The target is VapC20, a toxin endonuclease that cleaves 23S rRNA, and the binder is a 117-residue nanobody.

Target sequence: MNTKRLLLDTVFIQALLNRRDQYHFQSRAAFPMVREALEVWVTQAVLTEVGNALSGIDRSAAVQFIEQCYQTVNVRVVSVDRALLMRALRLYGSRQDKTWGLTDCISFAVMQEQGLLEALTADEHFVQAGYRALLLNP

Starting nanobody: QVQLVESGGGLVQAGGSLRLSCAASGIIFSKSYMAWYRQDPGKQRALVARIDTYGSTDYDDSVKGRFTISRDNAKNTVHLQMNSLKPEDTAVYYCNALDFSLFGDYWGQGTQVTVSS

In silico complex, binder last:
Amino acid sequence: MNTKRLLLDTVFIQALLNRRDQYHFQSRAAFPMVREALEVWVTQAVLTEVGNALSGIDRSAAVQFIEQCYQTVNVRVVSVDRALLMRALRLYGSRQDKTWGLTDCISFAVMQEQGLLEALTADEHFVQAGYRALLLNP
Amino acid sequence: QVQLVESGGGLVQAGGSLRLSCAASGIIFSKSYMAWYRQDPGKQRALVARIDTYGSTDYDDSVKGRFTISRDNAKNTVHLQMNSLKPEDTAVYYCNALDFSLFGDYWGQGTQVTVSS
């Protein structure tokens, strides 16, 4: 039984769906971890970024991936309500020493609240925030 | 169990045609991107053609106008019609499925295509 509880990040999903991404093959190899994990968390901010990033690359794949996230029992799509956004903004504004994007900070807020330690990403910002980035640490 | 079974490879003279077929089982075919990749010795697999769930296609520049990918969702098959074959097209061809419902990336065992001059 796989007991992993994972956060999905934009970098993973973009790498999976864009064949020209430097992490494309690593992301495809890691794709089954989404199904196999006990819980997979993804924010609507991440899903929105995926939709935007793939607009000129593979719009159909973005639609399919986003829709499947809502249809998969172990995948939890987190709505970005006002309380979550304000927590993320506080982190975002307080770390003047970092280049963390607001979407990353929303993900960090979710990870802290839910006790998640691992993210499916190659984004070093997750490592800087104290999380394991699974595409960097195979 | 997911299985992708290729057929239709073989030896053909330059200028000839082959039709590759891939029969898929154990996936939700209508929710899978289907593709053909090729592998040259010592190299990574490279995309030849891909067809999404809406029927939109993407081809490597070297095969545009000569190869056509198609899918039959009723029979769970994907095909690659290979026309005007060149010796450079000689490779092992792999069927690939990227299945969004299973969150899986699946591969066939490959079929050899050999184009003689």
């Amino acid at each position: 039984m796989n007991t992993k509880r994972l956060l999905l990040d934009t970098v993973f999903i973009q790498a999976l769906l864009n064949r020209r991404d430097q992490y494309h093959f690593q992301s495809r190899a890691a794709f089954p971890m989404v199904r196999e994990a006990l819980e997979v968390w993804v924010t609507q901010a991440v899903l929105t970024e995926v939709g935007n990033a793939l607009s000129g690359i593979d719009r159909s794949a973005a639609v399919q991936f986003i829709e499947q996230c809502y249809q998969t029992v172990n995948v939890r799509v987190v709505s970005v309500d006002r309380a979550l956004l304000m927590r993320a903004l506080r982190l975002y504004g307080s770390r003047q020493d970092k280049t963390w994007g607001l979407t990353d900070c929303i993900s960090f807020a979710v990870m802290q609240e839910q006790g998640l330690l691992e993210a499916l990403t190659a984004d070093e910002h997750f490592v800087q925030a104290g999380y394991r980035a699974l595409l960097l640490n195979p | 169990q997911v299985q992708l079974v290729e057929s239709g490879g073989g030896l053909v003279q330059a200028g000839g045609s082959l039709r590759l077929s891939c029969a898929a089982s154990g996936i939700i075919f209508s929710k899978s991107y289907m593709a053909w990749y090729r592998q040259d010795p010592g190299k990574q697999r490279a995309l030849v053609a891909r067809i999404d769930t809406y029927g939109s296609t993407d081809y490597d520049d070297s095969v545009k106008g000569r190869f056509t990918i198609s899918r039959d969702n009723a029979k769970n098959t994907v095909h690659l019609q290979m026309n005007s074959l060149k010796p450079e097209d000689t490779a092992v061809y792999y069927c690939n499925a990227l299945d969004f419902s299973l969150f899986g990336d699946y591969w066939g065992q490959g079929t050899q295509v050999t184009v003689s001059s």

The site is mostly helical. It combines the nonpolar target residues L17, F25, F31, V34, A61 and F65 with R28, R35, S60, Q64 and Q68, while nearby loops contribute R19, D58 and T72. Both chains are numbered sequentially, with no antibody numbering scheme, and each has a residue 58.

All structures and effects here come from computational prediction and scoring of the interface, not from measurement. Each step makes substitutions in the parent sequence, the best nanobody up to that point.

## Step 1: S101K/G104L

In CDR3, S101 grazes target Q68 and G104 grazes target F31. Changing them to lysine and leucine is predicted to impair binding severely. The variant has no reliable pose, and such faint original contacts do not explain why. The loop may need glycine's backbone freedom.

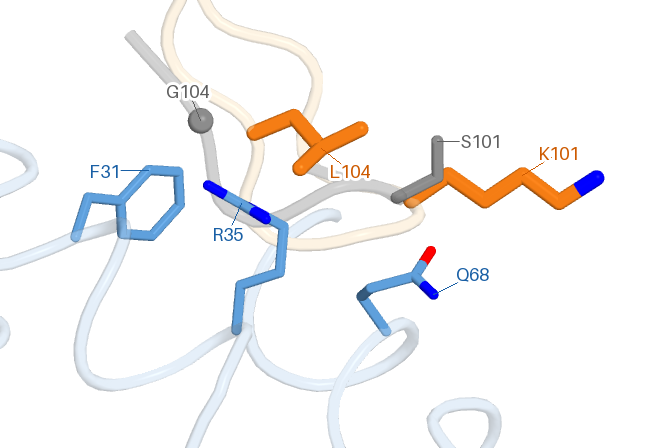
S101K/G104L near target F31, R35 and Q68, with old side chains gray, new ones orange and target residues blue. Only one of the repeated predictions is pictured each time, with dashes for its possible hydrogen bonds; the discussion ignores those that don't recur across predictions.

## Step 2: D52S/Y54L

In CDR2, D52 hydrogen-bonds to target S60 but lies close to the like charge of target D58. Y54 rests against S60. The variant is about level with the parent sequence by the score and is not kept.

L54 still lies against S60, while S52 makes only marginal contact. Nanobody R50 loses its salt bridge to target D58, and nanobody F100 loses target F65. These losses may cancel any relief from charge repulsion.

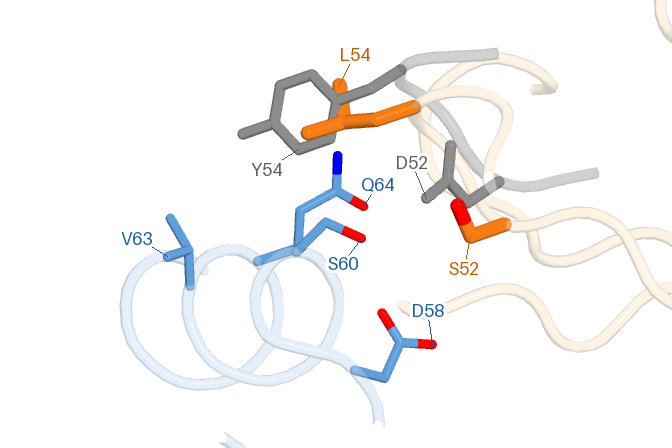
D52S/Y54L beside target D58, S60, V63 and Q64.

## Step 3: D58F/S101Q/D105Q

Nanobody D58 (CDR2) forms a salt bridge with target R19, D105 (CDR3) forms one with target R28, and S101 skims target Q68. The calculation strongly disfavors this combination. No dependable pose emerges, plausibly because both arginines lose their acidic partners at once.

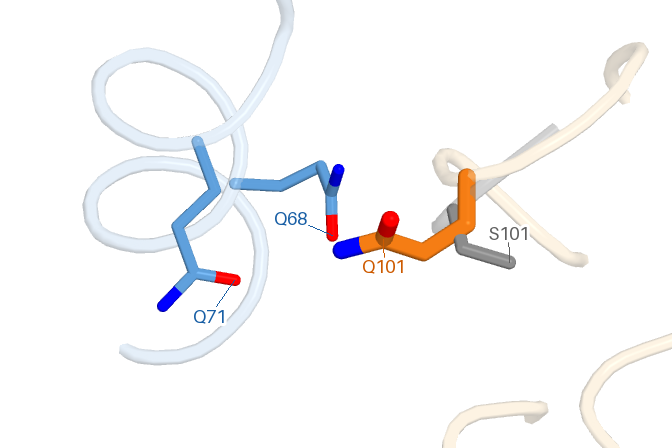
S101Q overlaid on the parent's pose, near target Q68 and Q71.

## Step 4: F100H/G104I

F100 in CDR3 packs against target L17, Q64 and F65, while G104 just reaches target F31. Binding is predicted to diminish sharply, and the placement becomes uncertain. Histidine is smaller and more polar than phenylalanine, probably a poor match for this largely nonpolar patch. Replacing the glycine may also strain the loop.

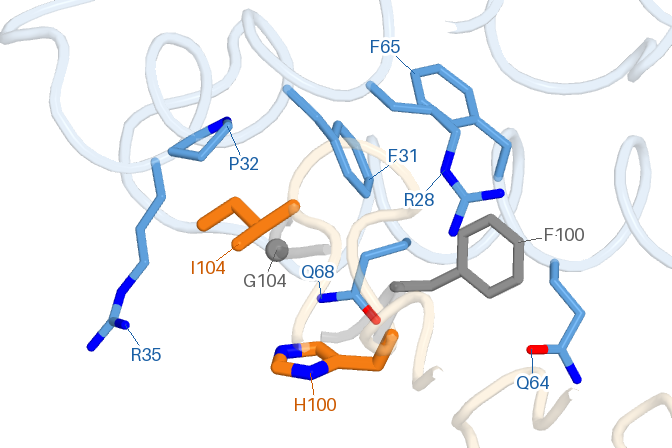
F100H/G104I overlaid on the parent's pose, with target F31, Q64, F65 and their neighbors.

## Step 5: T53H/D99L

T53 in CDR2 packs against and hydrogen-bonds to target Q64. D99 in CDR3 only brushes target F31. The pair is far inferior by the score and gives no trustworthy pose. A histidine ring may not fit where threonine sits, or D99 may help shape its loop.

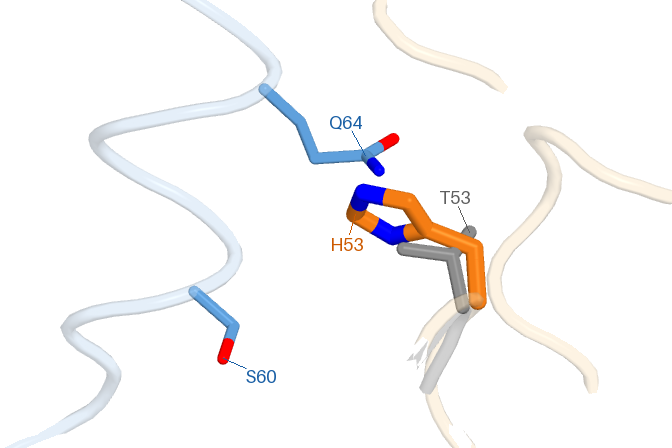
T53H overlaid on the parent's pose, beside target S60 and Q64.

## Step 6: L102N/F103H

L102 lightly contacts target R35. Its CDR3 neighbor F103 nestles among target F31, V34, R35, F65, Q68 and T72. Making both more polar is predicted to impair binding greatly. Although no pose can be trusted, a likely cause is the loss of nonpolar surface at this well-enclosed spot.

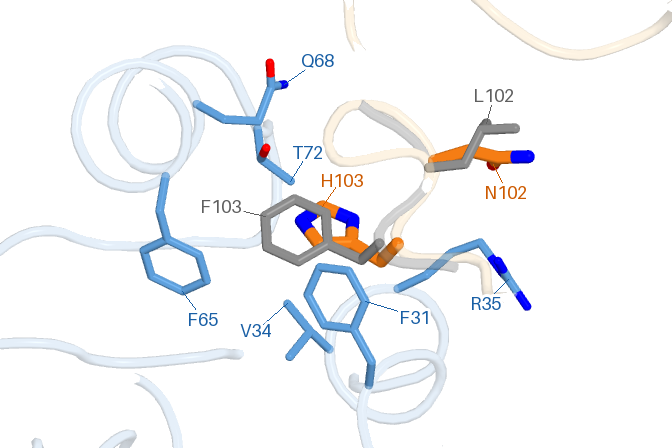
L102N/F103H with target F31, V34, R35, F65, Q68 and T72.

## Step 7: Y33N/D99G

Y33 in CDR1 lies against target D58 and A61, hydrogen-bonding to D58 and the A61 backbone. D99 has slight contact with target F31. This variant is heavily disfavored by the calculation and is not placed with confidence. Asparagine may be too short to reach the tyrosine's partners, and glycine could loosen CDR3.

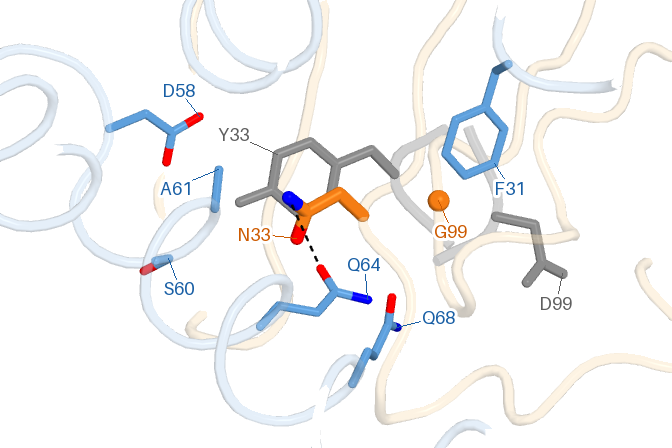
Y33N/D99G near target F31, D58, S60, A61 and Q64.

## Step 8: D58Y/N96W

Nanobody D58 pairs with target R19, and N96, at the base of CDR3, hydrogen-bonds to target R28. With aromatics at both positions, predicted binding diminishes steeply. The pose is unresolved, perhaps because bulky rings displace the small polar partners of both arginines.

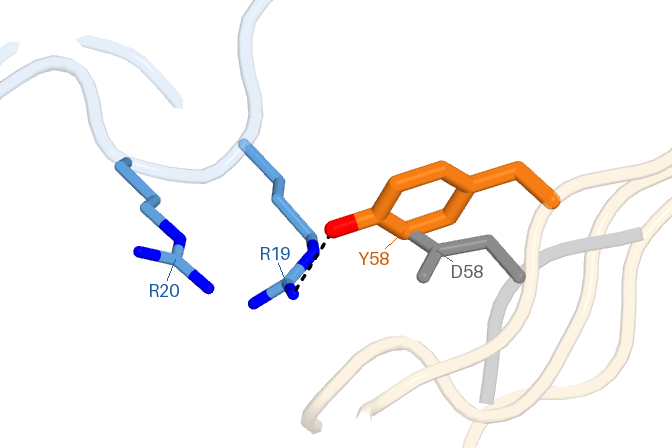
Nanobody D58Y beside target R19 and R20.

## Step 9: R50H/Y54I/D58M

All three sit in CDR2. R50 forms a salt bridge with target D58, Y54 leans on target S60, and nanobody D58 pairs with target R19. The result is inferior by the score, again without a reliable pose. Neither histidine nor methionine is likely to preserve the original charge pairing.

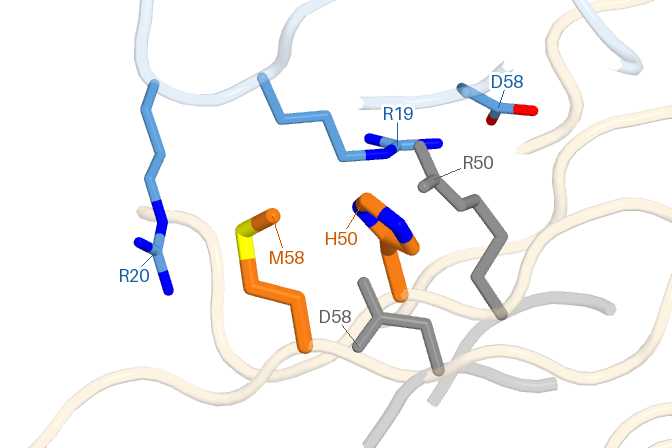
Nanobody R50H/D58M near target R19, R20 and D58.

## Step 10: T53K/D99I

T53 packs and hydrogen-bonds at target Q64, while D99 skims target F31. These substitutions are predicted to impair binding substantially, and the nanobody finds no convincing placement. As in step 5, a larger residue at 53 accompanies removal of the acid at 99, so either could be responsible.

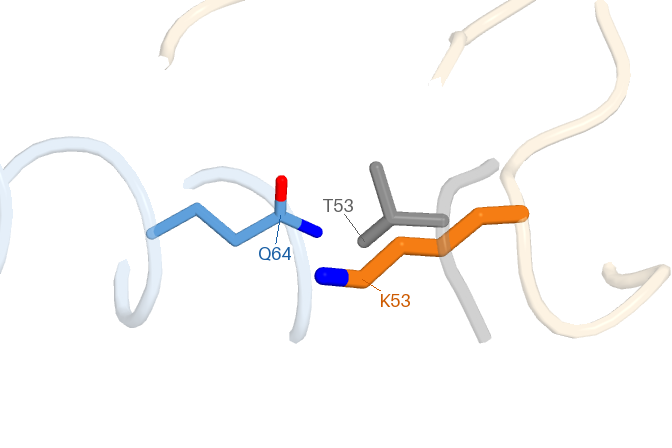
T53K next to target Q64.

## Step 11: D52T/L102I/D105R

D52 hydrogen-bonds to target S60 near target D58, L102 brushes target R35, and D105 rests against target R28 in a salt bridge. The calculation disfavors the trio by a wide margin. With no secure pose to inspect, the main suspect is D105R, which would put a positive charge opposite R28.

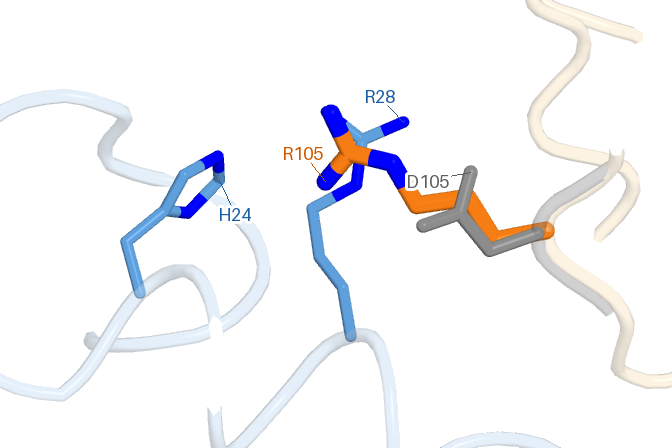
D105R overlaid on the parent's pose, near target H24 and R28.

## Step 12: D58E/F103W

Nanobody D58 pairs with target R19, and F103 occupies the pocket lined by target F31, V34, R35, F65, Q68 and T72. The pair is predicted to improve binding and becomes the parent sequence.

E58 keeps the salt bridge and also packs against R19. W103 retains the pocket contacts, reaches target C69 and hydrogen-bonds to T72, although nanobody K31 loses its bond to target Q71. Both substitutions extend a side chain while preserving its character, which probably gives a closer fit. Their separate shares are unknown.

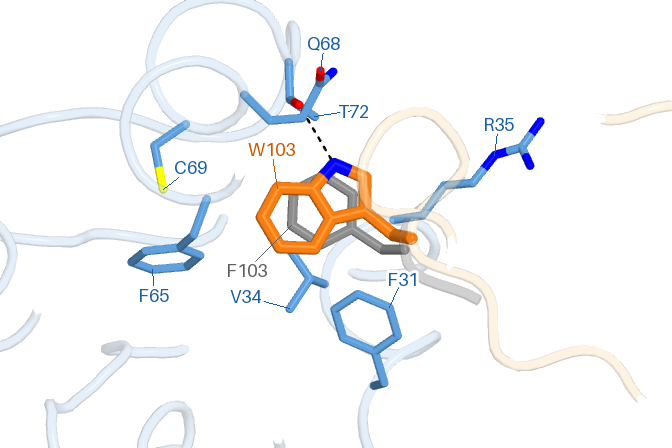
F103W among target F31, V34, R35, F65, Q68, C69 and T72.

## Step 13: Y33R/L98F/F100W

Y33 contacts target D58 and A61. In the current parent sequence, CDR3 residue L98 lies against target L16, R28 and F31, and F100 against L16, L17, F31, Q64 and F65. Together the substitutions are predicted to boost binding, and all are carried forward.

R33 forms a salt bridge with target D58 and hydrogen-bonds to S60. F98 keeps the leucine's partners, and W100 packs against L17, A61, Q64 and F65. Framework Y37 gains contact with target F25, while nanobody Y54 leaves S60. The new charge pair and larger rings could each contribute.

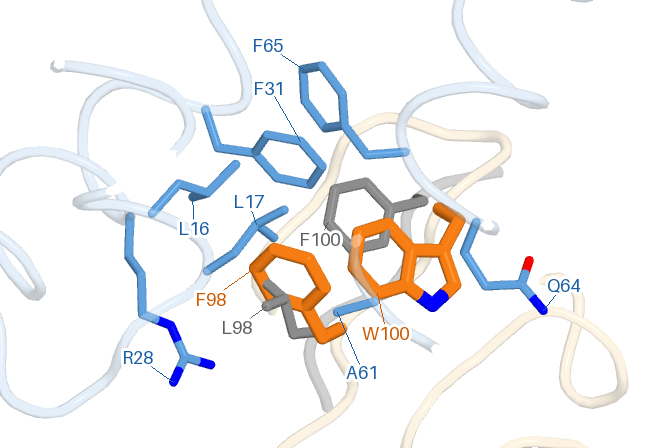
L98F/F100W with target L16, L17, R28, F31, A61, Q64 and F65.

## Step 14: Y54N/F98M

Y54 now only grazes target Q64, while F98 contacts target L16, R28 and F31. This variant is superior by the score and takes over as the parent sequence.

N54 has no consistent target contact. M98 keeps R28 and F31 but gives up L16, and nanobody W100 trades target F65 for F31. The contacts do not clearly explain the gain, though flexible methionine may let the neighboring tryptophan settle better.

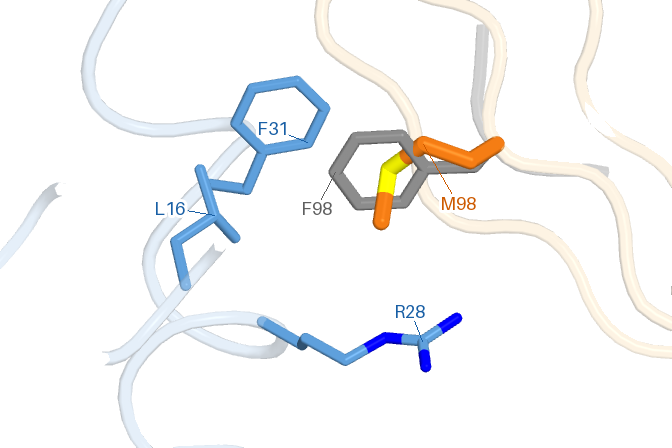
F98M beside target L16, R28 and F31.

## Step 15: R50Y/N96I

R50 pairs with target D58 while lying near the like charge of target R19. N96 hydrogen-bonds to target R28. The substitutions are strongly disfavored by the calculation, leaving no credible pose. Losing the salt bridge and hydrogen bond probably outweighs any relief from repulsion.

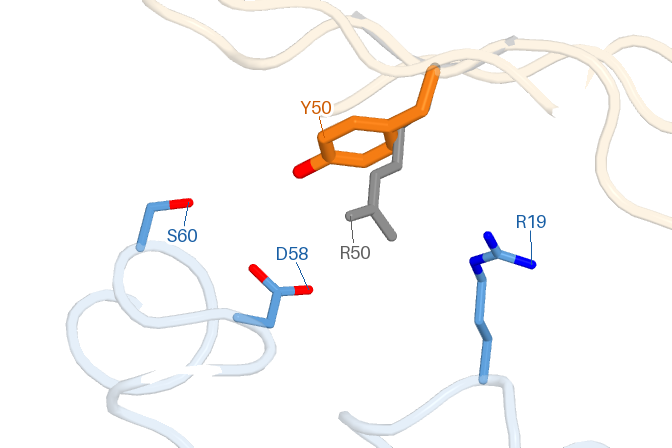
R50Y overlaid on the parent's pose, near target R19, D58 and S60.

## Step 16: R33K/N96S/L102M

R33 engages target D58 and S60, N96 bonds to target R28, and the backbone of L102 now hydrogen-bonds to target R35. Conservative as the changes are, they are predicted to diminish binding greatly.

K33 retains the salt bridge and S96 the bond to R28, but K33 misses S60, and M102 loses the R35 bond and merely brushes Q68. Nanobody R50 and D52 also disengage from target D58 and S60, while nanobody R45 and W100 gain some packing. Arginine's broader hydrogen-bonding group may help organize this polar network, though R33K is not tested alone.

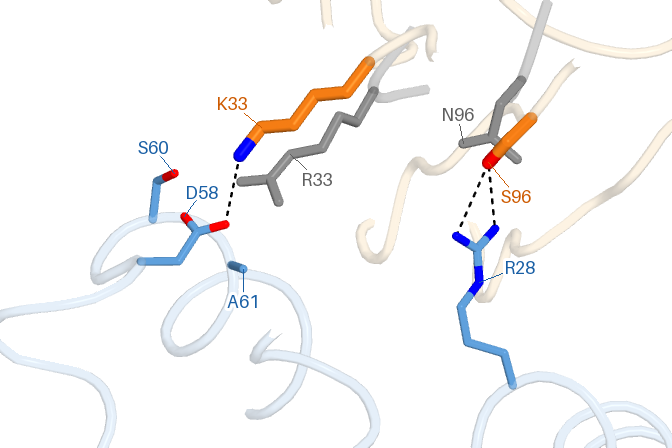
R33K/N96S near target R28, D58, S60 and A61.

## Step 17: R33Y/W100F/W103F

These substitutions restore three starting residues. R33 bonds to target D58 and S60, W100 contacts target L17, F31, A61 and Q64, and W103 fills the pocket beside target T72. The reversion is far inferior by the score.

Y33 hydrogen-bonds to target D58 and the A61 backbone but cannot form a salt bridge. F100 loses F31 and the tryptophan's hydrogen bond to Q64. F103 loses R35, C69 and the bond to T72. Nanobody D52 also releases S60. This supports the value of R33, W100 and W103 as a group, without ranking them.

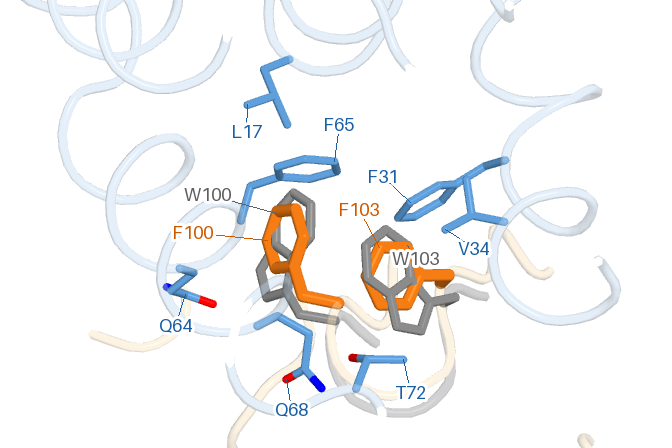
W100F/W103F with target L17, F31, V34, Q64, F65, Q68 and T72.

## What the target wants

The best design comes from step 14 and carries Y33R/Y54N/D58E/L98M/F100W/F103W. It is far superior to the start by the score, with a confidently predicted interface.

Final nanobody: QVQLVESGGGLVQAGGSLRLSCAASGIIFSKSRMAWYRQDPGKQRALVARIDTNGSTEYDDSVKGRFTISRDNAKNTVHLQMNSLKPEDTAVYYCNAMDWSLWGDYWGQGTQVTVSS

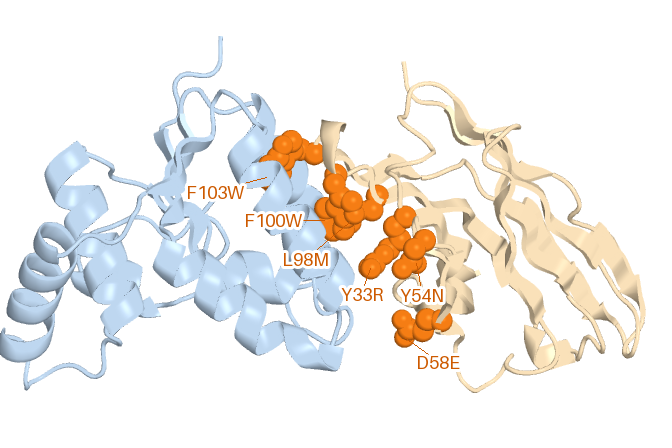
The final complex, with the target pale blue, the nanobody pale orange and side chains that differ from the start as orange spheres.

The predictions favor large aromatics in CDR3. Tryptophans at nanobody positions 100 and 103 cover the nonpolar surface around target F31 and hydrogen-bond to Q64 and T72. Beside them, a flexible nonpolar methionine at 98 lies against target R28 and F31.

Around this core, the calculations favor complementary charges and hydrogen bonds. Nanobody R33 and R50 pair with target D58, nanobody E58 pairs with target R19, and nanobody D105, N96 and Y37 engage target R28. Position 54 appears tolerant.

The predictions argue against neutralizing or reversing those charges, putting histidine at 100 or 103, or placing bulky nonpolar residues at 96. Variants that replace D99 or G104 also fare poorly, always alongside other substitutions, so even these lightly contacting loop residues are best changed with caution.